Substitutions in a minibinder against an Aeromicrobium DUF6318 protein

The target was a DUF6318 domain-containing protein from Aeromicrobium.

Target sequence: MRKVIAGVALLLTLSACGEDGTDTAPTAPASSEPAAVEQPSDPAEKPTRPEPEQTAEGAEAYTDYVIRMLAYTLATPDRESILDEARGECAPCATVAQTGMGLGDEVYAYSGPLTIDIEDAEVTDDTATVRASFRAPSAQILDPQTNVVSGEFPAESSEFDYHLQWVDGSWKVRTWTLPGQAP

Starting binder sequence: SRREEKREILRELFRNVREWAPESLRDKVSEDPDDPDSDVVVRYFLEILPFRYAIVEVFERLLEELQ

Predicted complex (target, then binder):
């Protein structure tokens, strides 16, 4: 028999070293920066609308939220939560909302989490263009009460420019296009 | 009824795609779900959305049920 030597994890129990201040090395920085971890990983959990900010960062956070809300509309029976975007002069948002209604009692059940990558955001006056990539795993159309499957679909990926307008203190998505296309 | 509800959903899909389409192409998208020339254009636009598999599948199911 051969023995494998396992490393021992050392627990650092240093107290706050303000009292040792002049002699103590600086404390390590906080843990790694979260990406978009404030949103749920499960596409069937309702995303949280971000605090509105008229900045590139705020436009990015809102676009991530919109993509998750669109997936959520398809993945659950809740067809009401997307209506703020669907009635806000966003024809493709309304198309997704109507797709959800067209599923009736069925849902588009993803096999795992989405991957959203916000690649660029440009804010000009009251508008923004946000380029984002979207990857979704395979999915099934199914009745969530019976688990009867009526369709199976492959994973997908795409990249779009999302066109936003700042209205009454918040971002509103108006449309999305293929990258580089005007609205 | 269920058939009329699905027909209204399909009308809304045509209307939303027509509103989304570039102005130069809007005349090619009828809001009438019985107009066969419109579904090719609508399908094209539906395929450039995220979630295109769900959207196209539901569109095709609605068309088949009403035909």
């Amino acid at each position: 028999m051969r023995k494998v030597i396992a490393g021992v994890a050392l627990l650092l129990t240093l107290s706050a070293c303000g009292e040792d201040g002049t002699d103590t090395a600086p404390t390590a920085p906080a843990s790694s920066e979260p990406a978009a971890v404030e949103q749920p990983s499960d596409p069937a959990e309702k995303p949280t609308r971000p605090e509105p900010e008229q900045t590139a960062e705020g436009a990015e956070a809102y676009t991530d939220y919109v993509i998750r809300m669109l997936a959520y509309t398809l993945a659950t029976p809740d067809r009401e939560s997307i209506l703020d975007e669907a009635r806000g002069e966003c024809a493709p948002c309304a198309t997704v909302a109507q797709t959800g209604m067209g599923l009736g009692d069925e849902v588009y059940a993803y096999s795992g989490p989405l991957t959203i990558d916000i690649e660029d955001a440009e804010v000009t006056d009251d508008t923004a263009t946000v380029r984002a990539s979207f990857r979704a795993p395979s999915a099934q159309i199914l009745d969530p009460q019976t688990n009867v499957v009526s369709g199976e679909f492959p994973a997908e990926s795409s990249e779009f420019d999302y066109h936003l307008q700042w209205v009454d203190g918040s971002w509103k998505v108006r449309t999305w296009t293929l990258p580089g296309q005007a609205p | 009824s269920r058939r009329e509800e699905k027909r209204e959903i399909l009308r809304e899909l045509f209307r939303n795609v027509r509103e989304w389409a570039p102005e130069s192409l809007r005349d090619k998208v009828s809001e009438d779900p019985d107009d066969p020339d419109s579904d090719v254009v609508v399908r094209y636009f539906l395929e450039i959305l995220p979630f295109r598999y769900a959207i196209v599948e539901v569109f095709e199911r609605l068309l088949e049920e009403l035909q």

All structures and changes in binding described here were predicted by computation, not measured.

The first mutant, W20F, changed a tryptophan in the binder's first helix that rested against target A91 and P92 and hydrogen-bonded to T175. The predicted outcome was no real change, so the starting design remained the current lead. Phenylalanine kept the nonpolar contacts without the hydrogen bond, suggesting that the bond contributed little.

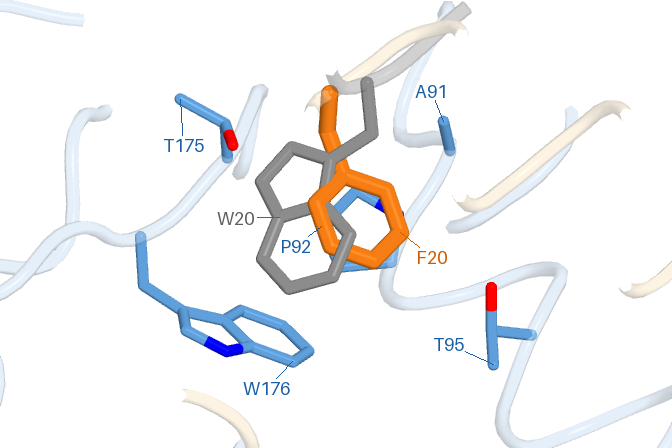
W20F near target A91, P92 and T175, with the old side chain gray, the new one orange and target residues blue. The close-ups each come from a single predicted structure, whose polar contacts are dashed; a bond that most other predictions lack is treated as absent in the text.

Y53G removed a ring in the binder's fourth helix that lay against target F153, P154 and E156. This variant was predicted to bind about as well as the current lead and was not kept. G53 made a backbone hydrogen bond to target E156, and new contacts from binder N16 and I48 may have offset the lost packing.

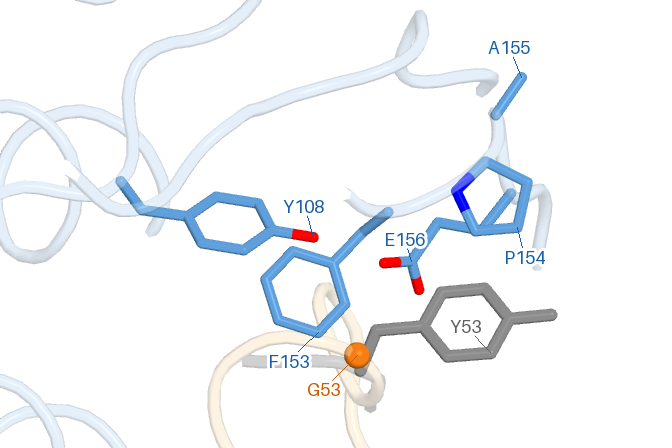
Y53G beside target F153, P154 and E156.

L13R/L49M/R61F changed three sites. Binder L13 had touched target T95 and Q98, while L49 had touched T95 and W176. R61 had formed a salt bridge with target E106, hydrogen-bonded to S150 and leaned on I141. Modeling suggested much looser binding than the current lead's. The mutant could not be placed reliably on the target, and no single substitution could be blamed.

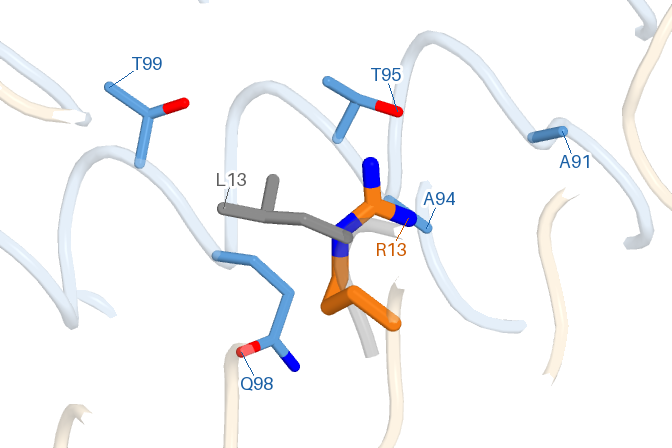
L13R laid onto the earlier design's pose, near target T95, Q98 and T99.

L13M/W20S/I48L revisited binder L13 and W20 and also changed I48, which only grazed target F160. Its predicted affinity exceeded that of the starting design, and it became the current lead. M13 kept target Q98 but not T95, S20 only skimmed A91 and P92, and L48 still grazed F160. Elsewhere, binder R52 settled against target E156. These contacts did not clearly explain the gain, which belonged to the substitutions as a set.

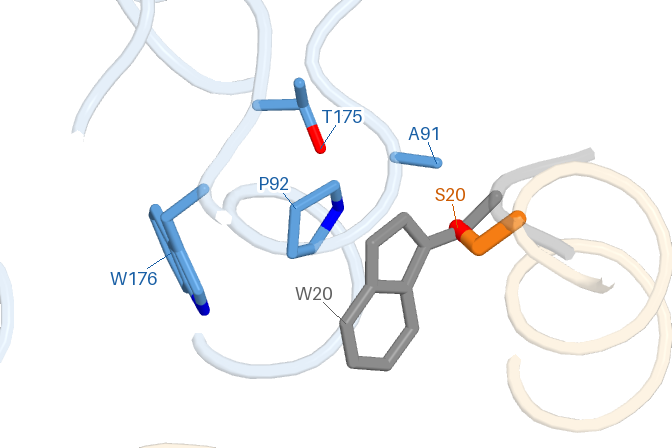
W20S near target A91, P92 and T175.

A54S added a hydroxyl to a fourth-helix alanine that sat against target Y108. The outcome was a large predicted loss. Serine still touched Y108, but binder R52 lost its salt bridge to target E156, and binder Y53 left target F153. A polar group probably fitted poorly in this snug spot and shifted its neighbors.

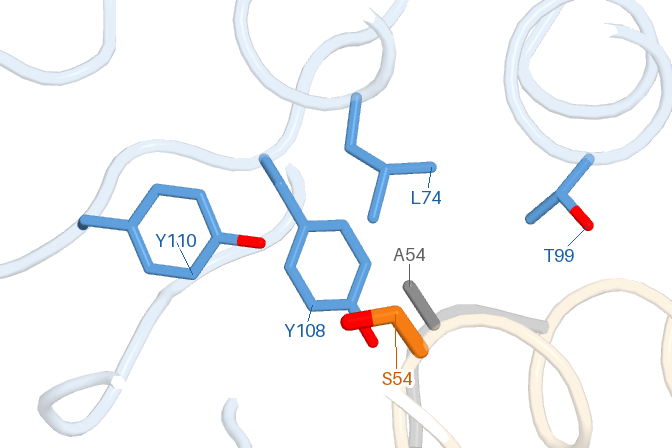
A54S among target L74, T99, Y108 and Y110.

R61I replaced the binder arginine that reached target E106, S150 and I141. This variant was a far weaker predicted binder than the current lead. Isoleucine made no lasting target contact, and binder E57 lost target I141 as well. A short, branched hydrocarbon offered neither arginine's reach nor its charge and hydrogen-bond donors, which likely explained the loss.

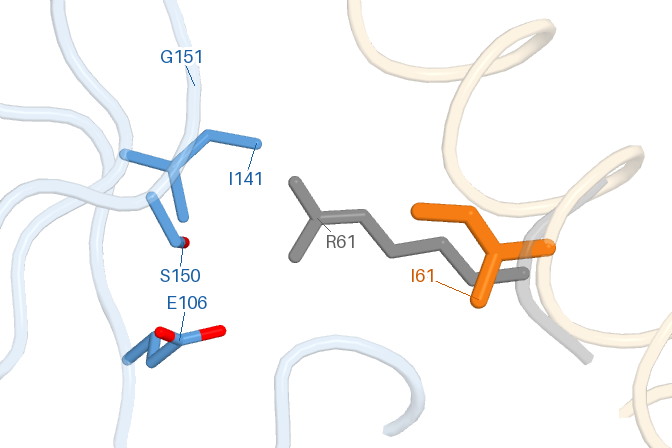
R61I near target E106, I141 and S150.

L49W enlarged a binder loop residue that, in the current lead, only brushed target T95, E156, F160 and W176. The modeled complex suggested essentially unchanged binding, and the substitution was dropped. Tryptophan lay against target P92 and T95, but binder R52 and I55 lost some packing, perhaps cancelling any benefit.

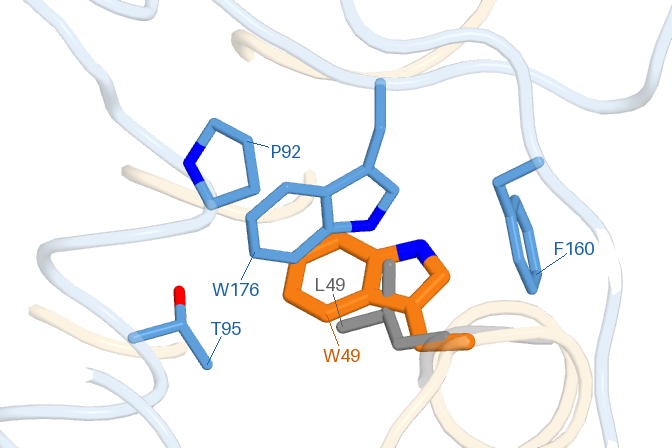
L49W near target P92, T95, F160 and W176.

M13N put a short amide in place of the first-helix methionine resting on target Q98. Its predicted affinity trailed the current lead's by a wide margin. Asparagine hardly reached target T95 or Q98. That small contact change seemed insufficient as an explanation, and a nonpolar side chain here may also have supported the binder's own fold.

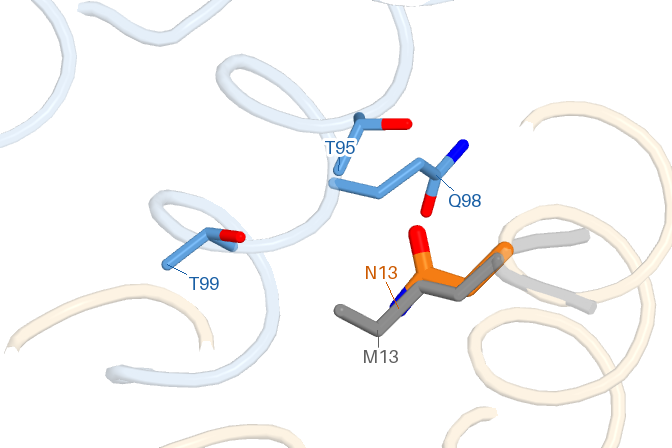
M13N near target T95, Q98 and T99.

L49Q returned to the loop leucine lying loosely near target T95, E156, F160 and W176. The predicted outcome was an improvement, and this mutant became the current lead. Glutamine hydrogen-bonded to target W176. Since tryptophan's extra bulk had brought no gain, a well-placed polar group seemed to suit this position better than more nonpolar surface.

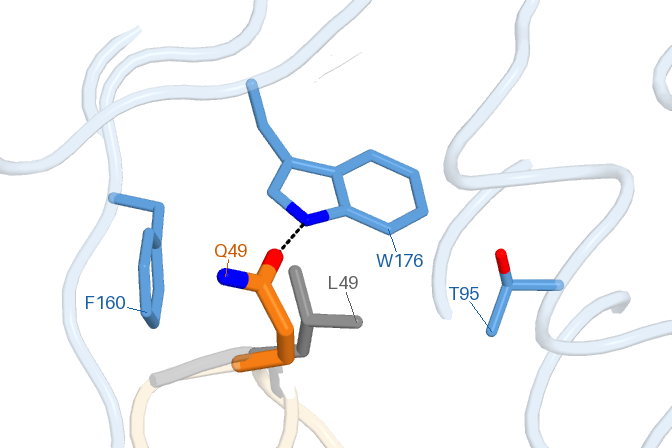
L49Q near target T95, F160 and W176.

I9H changed a first-helix isoleucine that touched target Q98 and M101. The variant was no different from the current lead in predicted binding and was set aside. Histidine kept both contacts and added a hydrogen bond to the Q98 backbone, which may only have repaid the cost of displacing water.

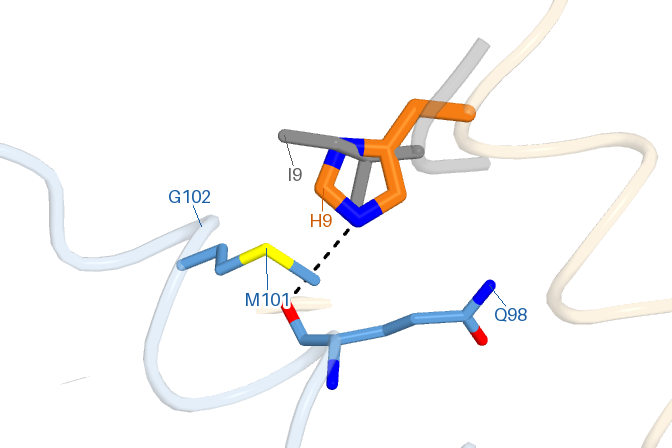
I9H beside target Q98, M101 and G102.

E12L/F51V/R61F altered binder E12, which touched target Q98, along with R61 and the loop residue F51. The F51 ring nestled among target L70, A71, L74 and F134, and its backbone hydrogen-bonded to E156. The model suggested looser binding than the current lead's. L12 kept its contact, V51 retained only target L74 and F134, and F61 found no stable partner. An underfilled pocket and the missing arginine were both plausible causes.

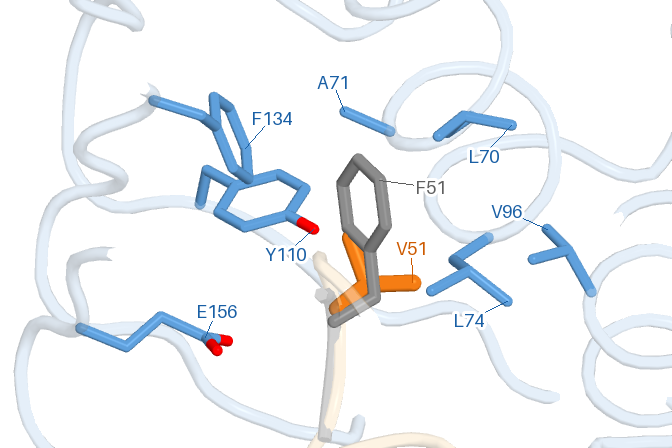
F51V among target L70, A71, L74 and F134.

L46H/F51D/E57L changed the same binder phenylalanine, together with L46, which grazed target T95, and E57, which lay against target I141 and F153. Predicted affinity fell far below the current lead's. No dependable bound arrangement emerged. Burying aspartate's charge in a hydrophobic pocket would be costly, although this mutant did not isolate that effect.

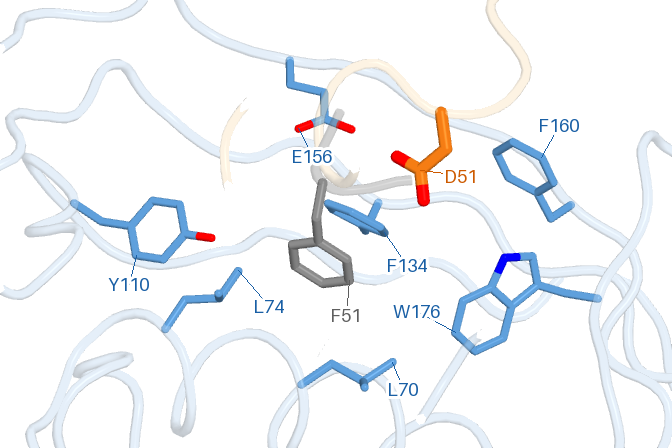
F51D laid onto the earlier design's pose, near target L70, L74 and F134.

P50S/V58N/R61F combined another change at R61 with changes to two nonpolar binder residues. P50 had rested against target F134, F160 and W176, and V58 against T99, G102 and L103. The outcome was a large predicted loss. The binder's placement was too uncertain to read contacts from, but making nonpolar contacts polar while removing the arginine could have harmed several sites at once.

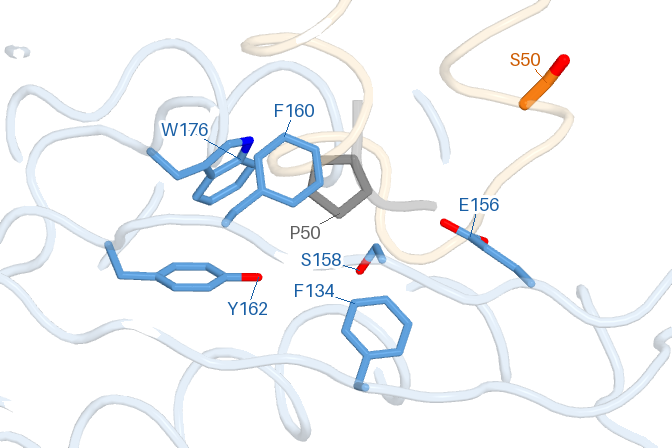
P50S laid onto the earlier design's pose, near target F134, F160 and W176.

S20F put a ring back at binder position 20, where serine touched target P92. The variant was predicted to bind much like the current lead and was not adopted. Phenylalanine reached target A91 as well as P92. Together with W20F, this suggested that side-chain size mattered little here.

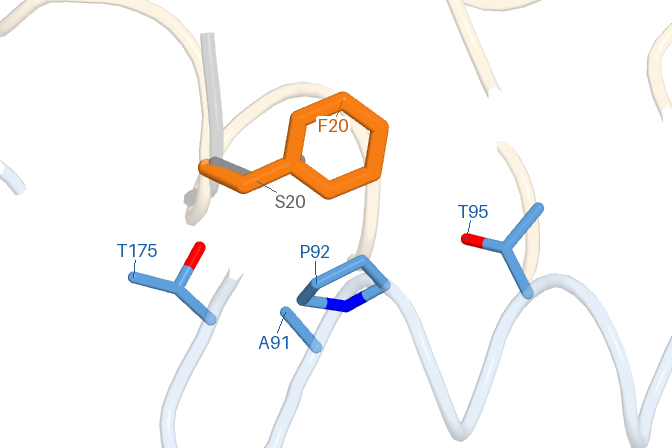
S20F near target A91 and P92.

E57K reversed the charge of the fourth-helix residue lying against target I141 and F153. The modeled complex suggested tighter binding, and this mutant became the current lead. Lysine kept both contacts and formed no salt bridge, while binder M13 slipped off target Q98, so the contacts did not explain the gain. A positive charge may simply have suited this acidic target better.

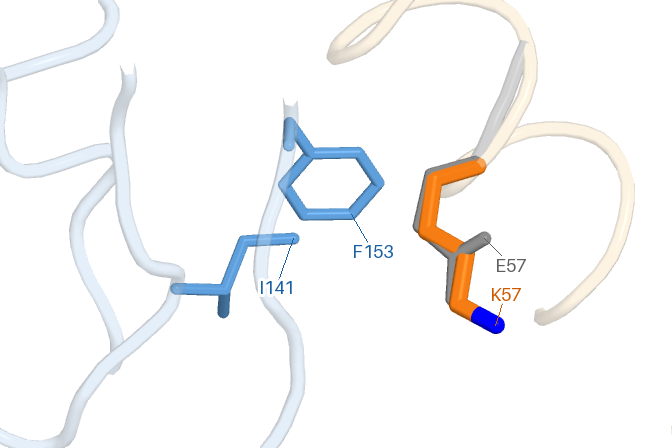
E57K beside target I141 and F153.

N16H/F51H/R61M changed binder N16, which touched target A91, as well as the pocket-filling F51 and the salt-bridging R61. Its predicted affinity fell well short of the current lead's. H16 touched target A91 and A94, and H51 kept phenylalanine's contacts while adding a hydrogen bond to target Y110. M61 only brushed target G102 and E106. Losing arginine was a likely cause, given R61I, though a more polar ring in the pocket may have contributed.

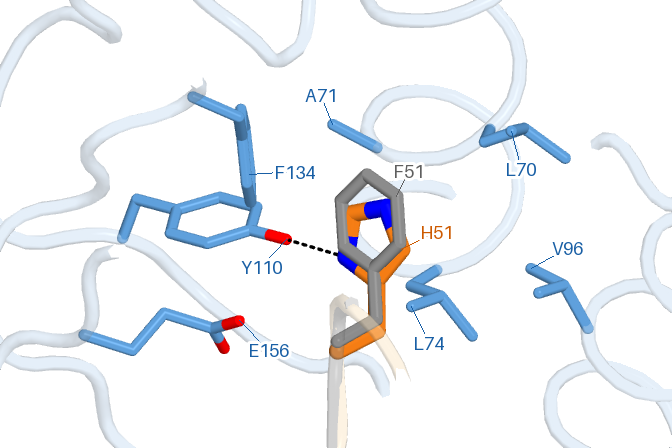
F51H among target L70, A71, L74, Y110 and F134.

E12G removed the first-helix side chain that leaned on target Q98. The predicted outcome was no appreciable change, and the current lead stood. Glycine scarcely touched the target, but binder M13 picked up contacts with target Q98 and T99, possibly compensating.

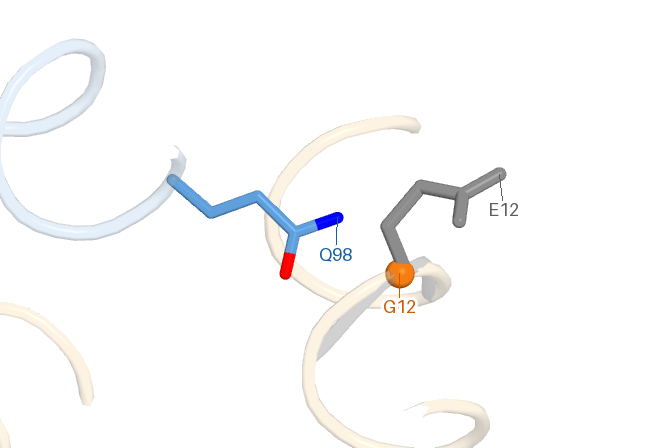
E12G beside target Q98.

P50Q replaced the binder's loop proline, then lying against target F160 and W176. This variant was a much weaker predicted binder than the current lead. Glutamine touched target F134 and F160 and hydrogen-bonded to Y162, but binder Q49 lost its bond to target W176. Proline's rigid, nonpolar ring had probably both fitted the aromatic patch and held the loop in shape.

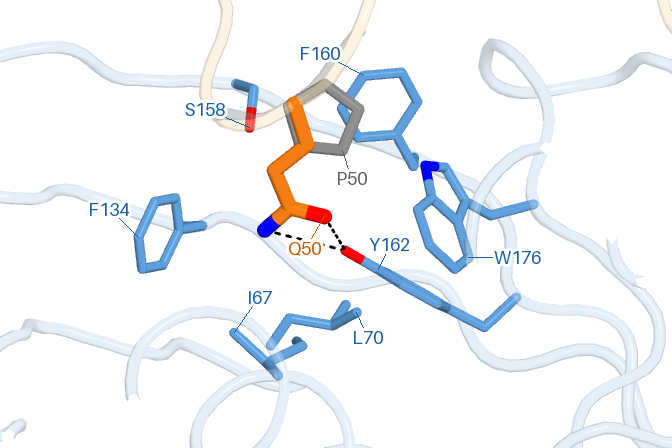
P50Q near target F134, F160, Y162 and W176.

The best design overall was the lead established by E57K, carrying L13M/W20S/I48L/L49Q/E57K. It was predicted to bind far better than the starting design, and its interface was modeled with confidence.

Final binder sequence: SRREEKREILREMFRNVRESAPESLRDKVSEDPDDPDSDVVVRYFLELQPFRYAIVKVFERLLEELQ

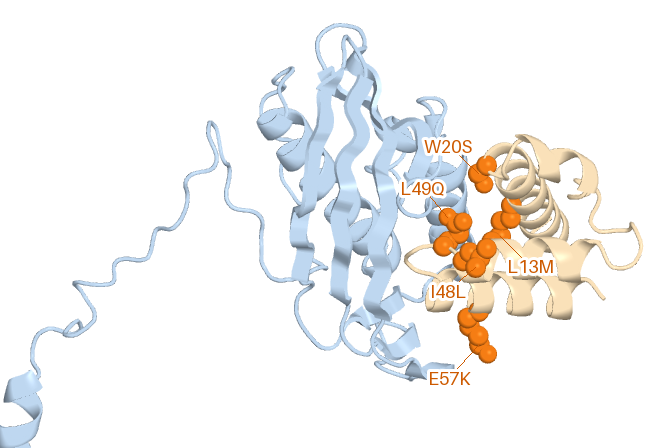
The final complex, with the target pale blue, the binder pale orange and side chains that differ from the start as orange spheres.

For this target, the predictions favored an interface carried by the binder's loop at positions 49 to 51 and the helix after it. They favored glutamine at 49 to hydrogen-bond with target W176, proline at 50 against target F160 and W176, and a small nonpolar alanine at 54 against target Y108. Lysine was preferred to glutamate at 57, and arginine at 61 supplied the reach and charge to engage target E106 and S150. Phenylalanine at 51, in the pocket of target L70, A71, L74 and F134, and valine at 58 also looked worth keeping, though they were only ever changed alongside other residues.

Binder positions 9, 12, 20 and 53 tolerated the single substitutions tried, whereas position 13 appeared to need a sizable nonpolar side chain. The predictions argued against polar replacements at 13, 50 and 54, and against trading R61 for a hydrophobic residue. They also gave no reason to value a new hydrogen bond when it came at the expense of the surrounding fit.